# Notebook: an antibody Fv against an Amycolatopsis carrier domain

The target is a carrier domain-containing protein from Amycolatopsis, and its binding site poses a mixed chemical problem. One face is helical and acidic, with D4, E5 and E8 set around the greasy L7 and A11, and with R12 close by. The other is a run of loops where Y17, L18 and P31 offer surface for packing, while D21, D22 and R32 carry charge. A binder has to cover the greasy patches without leaving these charges badly matched.

The binder is an antibody Fv. HC and LC mark its heavy and light chains; residues without a chain label belong to the target. Numbering runs sequentially along each chain shown, not by an antibody scheme. Every structure and outcome here is a prediction model's opinion of the interface, and nothing has been measured at the bench.

Target: MSIDEFLEIVARECGLYLTQDDLRTDFDQLPRWDSFHLLKLLSAFEAATGRPLSATRFLESRSLADLHAQVGTTE

Starting design: VH: EVQLVESGGGLVQPGGSLRLSCAASGYTSSSYLINWVRQAPGKGLEWVGDILMKSGFTNYNQNFKDRFTISRDKSKNTAYLQMNSLRAEDTAVYYCARGNRFGRYEGENNYWGQGTLVTVSS VL: DIQMTQSPSSLSASVGDRVTITCRASESVSGKLNNYLNWFQQKPGKAPKLLIYSASKLQSGVPSRFSGSGSGTDFTLTISSLQPEDFATYYCHQFLYPPLAFGQGTKVEIK

The two are predicted to dock like this:
């Protein structure tokens, strides 16, 4: 999944217009980040990739870059 | 080079409808945001709403949500603003703009069209 | 919804003057690394032009006399030495969270 596609899904599901500069920022340092966003993104990325993803790895993630690494393929 | 061209403006009577178009060209990514922004004569900029061009997901300024609809045709790289139940206070220049937060480049590249005038008058 | 308030609404200045415009957001528009705030310049009959993005970063092709600062809720645009082509209206704009919002504008006029 390309970084552009990844961030579009984040914008749609979380309502935040984050940029590539935000990928390595810890979630607790992102503006208006809510832990519920991880659950929304898990469902959205499973739908987008057609693959099951590990909820445990998602819950252990600290940044958007950690999530992007889990959703795999480049565009 | 990214270019945006608005069209479809004109004179319309109160209660009428009009559809504006924003044709985008000059880039290779399908993942971007198109904004509609208007400016009444002598007034400031007012955000109308936006659309994620890949998914078609939209957000609106609440003042317009009941009367205005944003859509797109992905194959034509074109966004639309459907305006219904038009009022005199909707008279404005309507711009489309691309905020390039999802592009390949760091920072924001901001591209605006030249605007299309909508006049709502009896 | 995030409201953006600019000050002043208008000002008169001479060529060579230092001009300062402020923008206040009703809520923070900043993360740790980024400020989700832009400054635009608009001349009559023209589309707006991006000057400053992320509160302090100069857009390509914009003269270095323009600068931006601030974070959180309080932001400033400064023109260090006003030039004839700088007489325009300036807008701040938040783009973190919908609905997106512009300040009401600051008109800079020749004295």
């Amino acid at each position: 999944m390309s970084i552009d596609e990844f961030l579009e899904i984040v914008a749609r599901e979380c309502g935040l217009y984050l940029t590539q500069d935000d990928l390595r920022t810890d979630f607790d340092q992102l503006p208006r980040w809510d832990s519920f966003h991880l659950l929304k993104l898990l469902s959205a990325f499973e739908a987008a990739t057609g693959r099951p993803l590990s909820a445990t790895r998602f819950l252990e993630s600290r940044s958007l870059a950690d999530l992007h690494a889990q959703v795999g393929t480049t565009e | 080079e990214v270019q945006l061209v608005e069209s479809g403006g004109g004179l319309v009577q109160p209660g009428g409808s009009l559809r504006l178009s924003c044709a985008a060209s000059g880039y290779t990514s399908s993942s971007y945001l198109i904004n509609w922004v208007r400016q009444a004569p002598g007034k400031g900029l007012e955000w109308v709403g936006d659309i994620l061009m890949k998914s078609g997901f939209t957000n609106y300024n609440q003042n317009f949500k009941d009367r205005f609809t944003i859509s797109r045709d992905k194959s034509k790289n074109t966004a639309y603003l459907q305006m219904n139940s038009l009022r005199a206070e909707d008279t404005a220049v309507y711009y489309c703009a691309r905020g390039n937060r999802f592009g390949r480049y760091e920072g924001e590249n901001n591209y605006w069209g030249q605007g299309t005038l909508v006049t709502v008058s009896s | 919804d995030i409201q953006m308030t600019q000050s002043p609404s208008s000002l008169s200045a001479s060529v060579g003057d230092r001009v300062t415009i402020t923008c206040r957001a009703s809520e923070s528009v900043s993360g740790k690394l980024n400020n989700y705030l832009n400054w635009f310049q608009q001349k009559p009959g023209k589309a707006p032009k991006l000057l400053i993005y992320s509160a302090s970063k100069l857009q390509s092709g914009v003269p270095s006399r323009f600068s931006g600062s601030g974070s959180g809720t309080d932001f400033t645009l400064t023109i260090s030495s006003l030039q004839p082509e700088d007489f325009a209206t300036y807008y701040c704009h938040q783009f973190l969270y919908p609905p997106l919002a512009f300040g009401q504008g600051t008109k800079v006029e020749i004295k």

In the starting design, the heavy chain mostly faces the acidic helix and Y17, and the light chain mostly faces the loops. This design is the first parent.

## 1. HC F57Y and HC N59D

The candidate carries two CDR-H2 mutations, HC F57Y and HC N59D. It is expected to be a far weaker binder, so the parent stays. In the parent, HC F57 packs on R12 and HC N59 hydrogen-bonds to Y17. With both changed, the model no longer settles on a trustworthy placement, so neither new contact can be read. The pair alone cannot say which mutation matters.

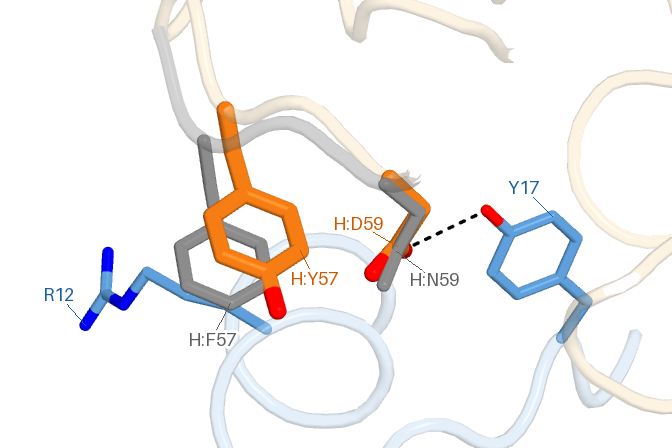
HC F57Y and HC N59D near R12 and Y17, with the old side chains in gray, the new ones in orange and the target's residues in blue. Only one of the repeated predictions is pictured each time, with dashes for its possible hydrogen bonds; the text goes by what most predictions agree on, which may be fewer bonds.

## 2. HC L33E, HC D50R and LC N34S

Three mutations arrive together: HC L33E in CDR-H1, HC D50R in CDR-H2 and LC N34S in CDR-L1. This candidate, too, is expected to be a much weaker binder, and the parent is kept. HC L33 packs on Y17, HC D50 both packs on and hydrogen-bonds to Y17, and LC N34 hydrogen-bonds to D22. Placing charge where greasy HC L33 sat may be costly, but the predicted complex is too uncertain to apportion blame.

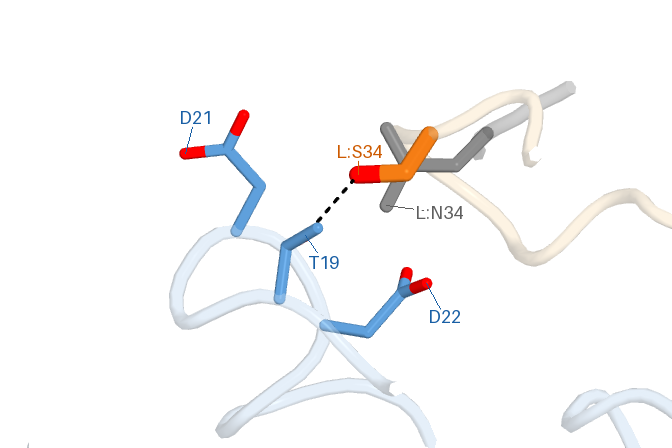
LC N34S beside T19, D21 and D22.

## 3. HC N59D

Here HC N59D is tested alone on the same parent. It is expected to be a far weaker binder by itself, so the parent is unchanged. The neutral amide of HC N59 hydrogen-bonds to Y17; with aspartate there, the model again finds no reliable placement. The likely problem is the new negative charge, since the two side chains are close in size. This single mutation is enough to account for a collapse like that of candidate 1.

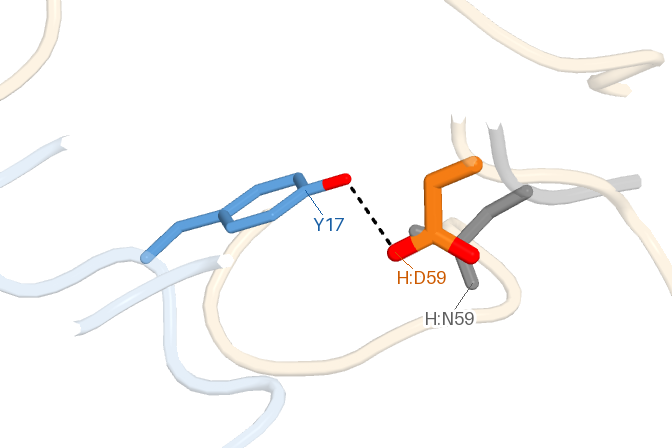
HC N59D facing Y17.

## 4. HC F57Q

The mutation is HC F57Q in CDR-H2. The candidate is expected to bind about as well as the parent, which therefore stays. HC F57 packs on R12; HC Q57 still does, and its side chain also hydrogen-bonds to the backbone of R12. That polar contact may make up for the lost aromatic ring.

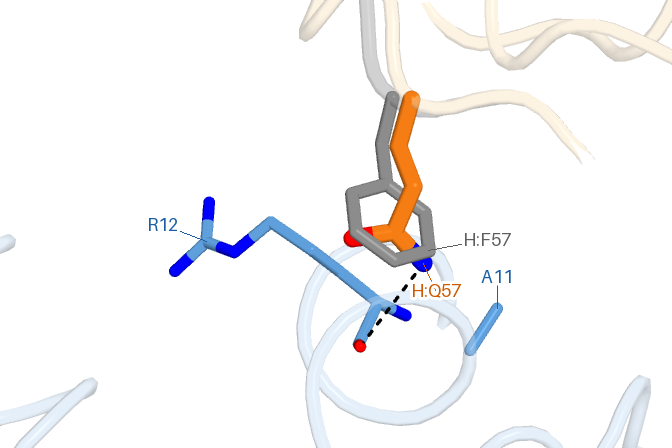
HC F57Q near A11 and R12.

## 5. LC G31L

The mutation is LC G31L in CDR-L1. The candidate is expected to be a stronger binder and becomes the new parent. LC G31, with no side chain to offer, only grazes Q29 and P31, whereas LC L31 packs on D22. Nearby, LC L33 now packs on D21, and LC Y36 packs on D22 and hydrogen-bonds to T19. LC K32 gives up its contacts with Q29. The gain probably comes from added side-chain surface at a position that had almost none.

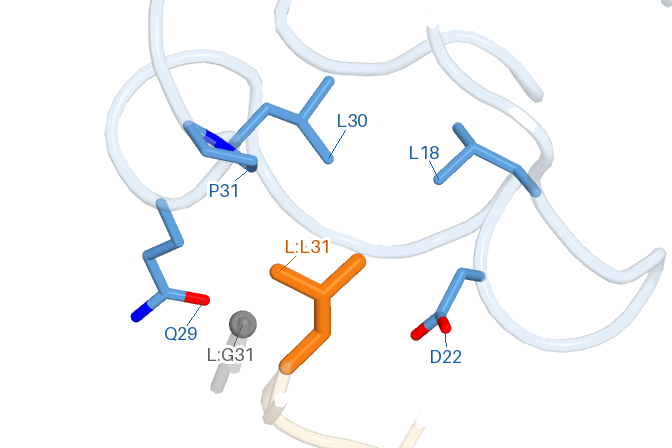
LC G31L among L18, D22, Q29, L30 and P31.

## 6. HC F102W and LC Y97H

Two mutations are made, HC F102W in CDR-H3 and LC Y97H in CDR-L3. Predicted binding is level with the parent, and the parent stays. HC F102 packs on L7; the larger HC W102 reaches both L7 and E8. LC Y97 packs on L16, P31 and R32, but LC H97 keeps only R32. One side gains contact and the other loses it, which could explain the even result, though the pair cannot be separated.

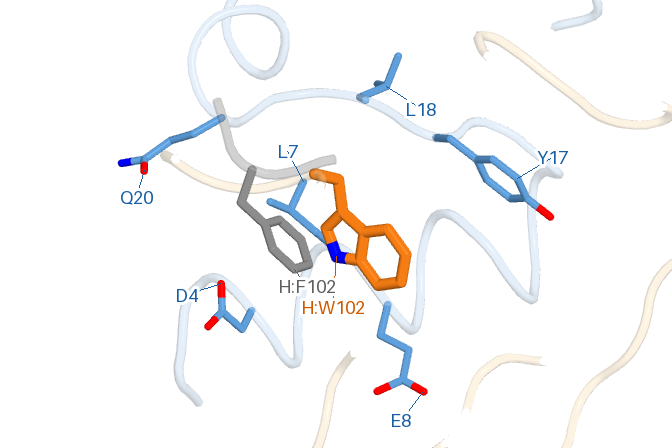
HC F102W with D4, L7, E8, Y17, L18 and Q20 drawn.

## 7. HC R101Q and LC L33K

This candidate combines HC R101Q in CDR-H3 with LC L33K in CDR-L1. It is expected to be a stronger binder, and both mutations pass into the new parent. HC R101 has no steady partner, while HC Q101 packs on Y17. LC L33 packs on D21, and LC K33 shows no settled contact in its place. Lysine's positive charge may still suit a neighborhood holding D21 and D22, but the contacts do not show which mutation brings the gain.

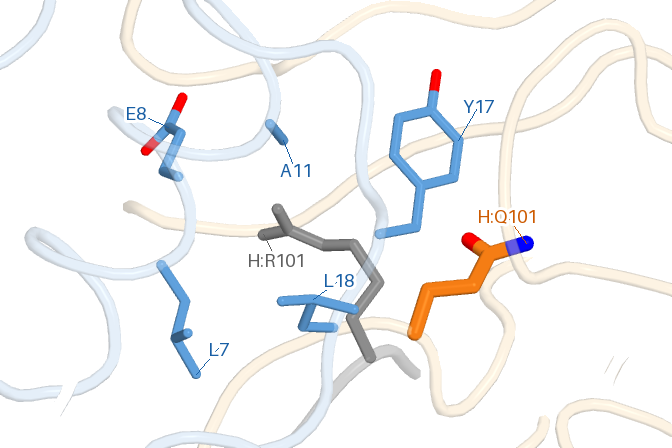
HC R101Q near L7, E8, A11, Y17 and L18.

## 8. HC K54R, LC K32S and LC Y97F

The three mutations are HC K54R in CDR-H2, LC K32S in CDR-L1 and LC Y97F in CDR-L3. Together they are expected to make a stronger binder, and all three are carried forward. HC K54 forms a salt bridge with E5 and a backbone hydrogen bond to E8; HC R54 instead packs on E8 and forms its salt bridge there. LC K32 makes only slight contact with D22 and T25, whereas LC S32 hydrogen-bonds to T25. LC F97 keeps the packing on P31 and R32 but loses L16. Positive charge is kept against the acidic helix, which plausibly helps, but the credit belongs to the trio.

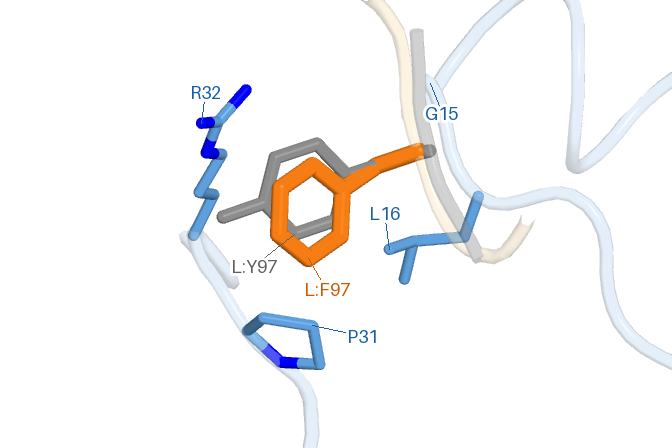
LC Y97F near G15, L16, P31 and R32.

## 9. HC F57V

HC F57V returns to the CDR-H2 position that faces R12. The candidate is expected to be a weaker binder, and the parent holds. HC F57 packs on R12, while HC V57 packs on E8 and I9 instead. Contacts fade elsewhere as well: HC S31 with D4, LC L31 with L30, and LC N34 with D22. Valine is probably too small to cover R12 as phenylalanine does.

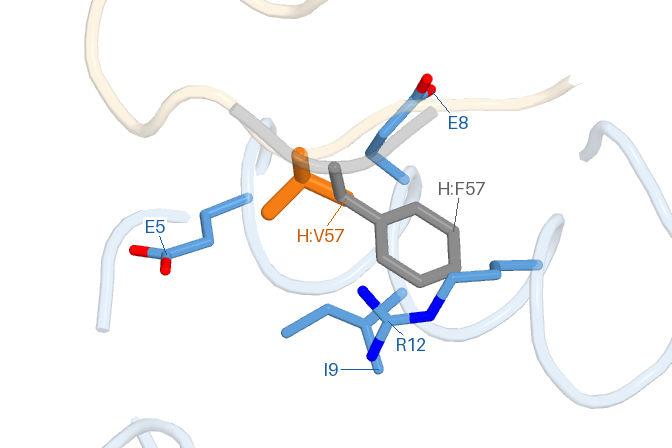
HC F57V near E5, E8, I9 and R12, with the old binder laid onto the new pose.

## 10. HC S55T, HC F57V and LC P98N

HC F57V appears again, now with HC S55T in CDR-H2 and LC P98N in CDR-L3. The candidate is expected to bind about as well as the parent, which stays in place. HC T55 packs on E5, where HC S55 had no steady contact. HC V57 leaves R12 for E8. LC P98 packs on Y17 and makes a backbone hydrogen bond to R32; LC N98 trades both for contacts with G15, including a backbone-to-backbone hydrogen bond. HC R54 also loses its salt bridge with E8. One or both companions may offset the cost of valine, but the contacts do not settle it.

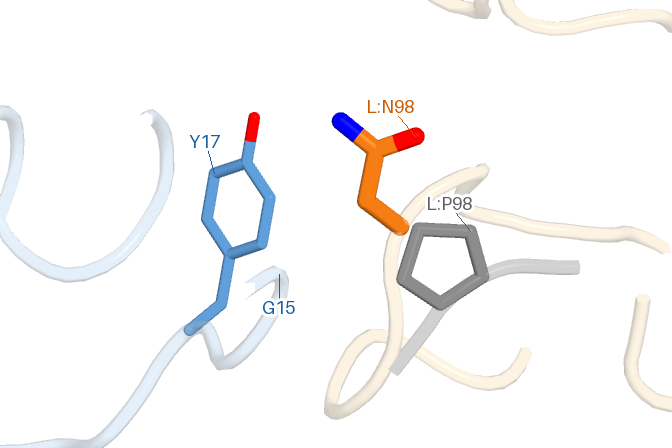
LC P98N beside G15 and Y17.

## 11. HC F57Y

HC F57Y is now tested without a partner. It is expected to be neither a stronger nor a weaker binder, and the parent remains. HC F57 and HC Y57 both pack on R12. Keeping an aromatic ring of similar size probably preserves the contact, and the added hydroxyl shows no new partner.

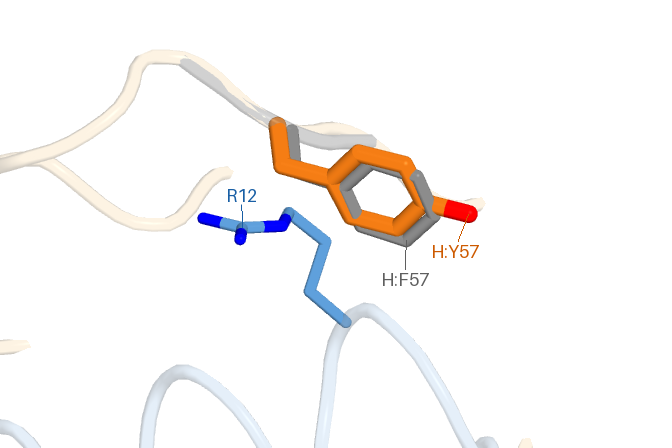
HC F57Y against R12.

## 12. HC L52S and HC F57V

Two CDR-H2 mutations are paired, HC L52S and HC F57V. The candidate is expected to be a far weaker binder, so the parent is retained. HC L52 touches E8 only lightly, and HC S52 packs on E8 and hydrogen-bonds to it. HC V57 still packs on R12 here. Against that, HC R54 loses its salt bridge with E8, and LC N34 loses its hydrogen bond to D22. Losing the charge pairing may contribute, but the contacts do not fully explain so large a drop.

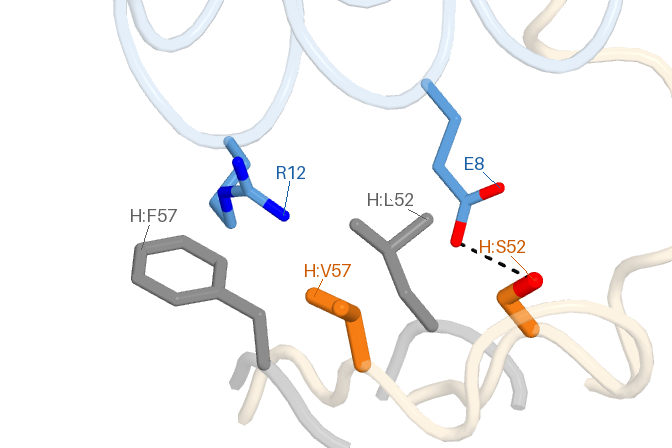
HC F57V and HC L52S near E8 and R12.

## 13. LC L100P

The mutation is LC L100P in CDR-L3. The candidate is expected to be a weaker binder, and the parent stays. LC L100 packs on Y17, and so does LC P100, but the whole pose shifts. HC S31 loses its contacts with D4 and E8, HC L33 comes off Y17, and HC D50 ends up near E8, a like charge. Proline's smaller, stiffer side chain may simply fit less well here.

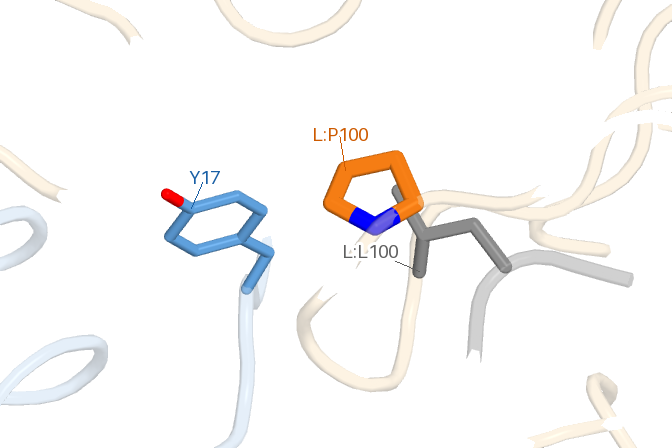
LC L100P at Y17.

## 14. HC F102Y

The mutation is HC F102Y in CDR-H3. Predicted binding matches the parent's, and the parent is kept. HC F102 packs on L7, E8, A11 and Y17; HC Y102 keeps all of these but A11. HC R54 additionally packs on E5. The retained aromatic ring probably accounts for the small effect.

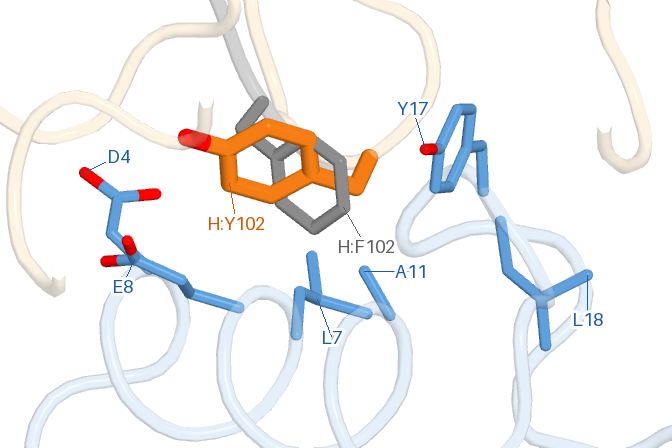
HC F102Y near D4, L7, E8, A11, Y17 and L18, with the old binder laid onto the new pose.

## 15. LC P98I

The mutation is LC P98I in CDR-L3. The candidate is expected to bind about as well as the parent, which is not replaced. LC P98 packs on Y17 and makes a backbone hydrogen bond to R32. LC I98 packs on A11, G15 and Y17, and its backbone bonds to that of G15 instead. The pose shifts, and HC L33 loses Y17 much as it does with LC L100P, yet without the same predicted penalty. The greasy contacts of isoleucine may compensate.

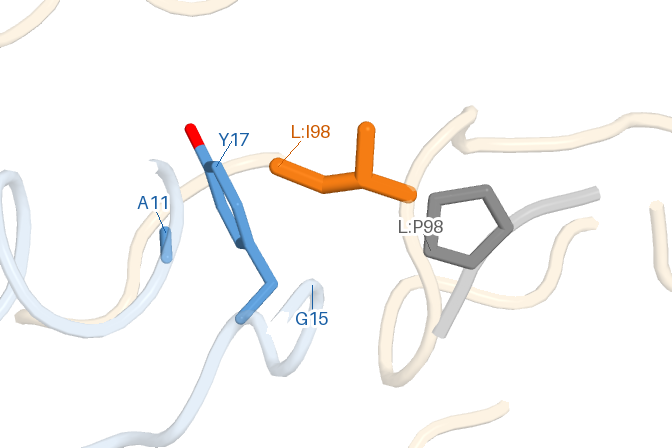
LC P98I among A11, G15 and Y17.

## The resulting design

The best design is the parent formed by candidate 8. It differs from the start by HC K54R, HC R101Q, LC G31L, LC K32S, LC L33K and LC Y97F, and is expected to be a far stronger binder than the start.

Final design: VH: EVQLVESGGGLVQPGGSLRLSCAASGYTSSSYLINWVRQAPGKGLEWVGDILMRSGFTNYNQNFKDRFTISRDKSKNTAYLQMNSLRAEDTAVYYCARGNQFGRYEGENNYWGQGTLVTVSS VL: DIQMTQSPSSLSASVGDRVTITCRASESVSLSKNNYLNWFQQKPGKAPKLLIYSASKLQSGVPSRFSGSGSGTDFTLTISSLQPEDFATYYCHQFLFPPLAFGQGTKVEIK

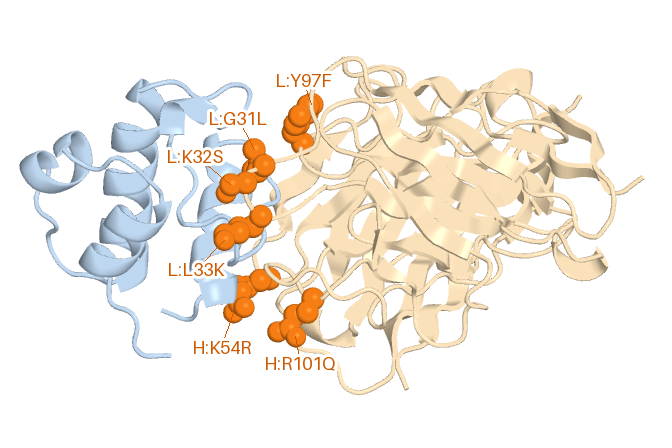
The whole final complex, with the target in pale blue, the binder in pale orange and the side chains that differ from the start as orange spheres.

## What this target wants from a binder

The predictions favor a neutral, polar side chain at HC 59, where asparagine meets Y17. Aspartate there is the clearest thing to avoid, since it fails on its own.

Against R12, HC 57 favors phenylalanine, tyrosine or glutamine. Valine alone is predicted to be weaker, though one combination containing it holds level. At HC 102, an aromatic side chain suits the patch around L7 and E8: phenylalanine and tyrosine rank alike, and tryptophan is tolerated alongside another mutation.

Facing the acids E5 and E8, a positive side chain at HC 54 looks sensible. Arginine appears in the best design, but its advantage over lysine was never isolated. Leucine at HC 52 is the safer choice, with the caution that serine was tried only beside HC F57V.

On the light chain, leucine at LC 31 is favored over glycine, a gain seen in isolation. LC 100 favors leucine over proline for packing on Y17. LC 98 is more forgiving: proline and isoleucine rank alike, and asparagine is tolerated in company. Lysine at LC 33, near D21 and D22, and phenylalanine at LC 97, against P31 and R32, both belong to the best design, but each came with other mutations, so their separate worth remains open. The same doubt covers HC L33, HC D50 and LC N34, which were changed only together; keeping them is the cautious choice.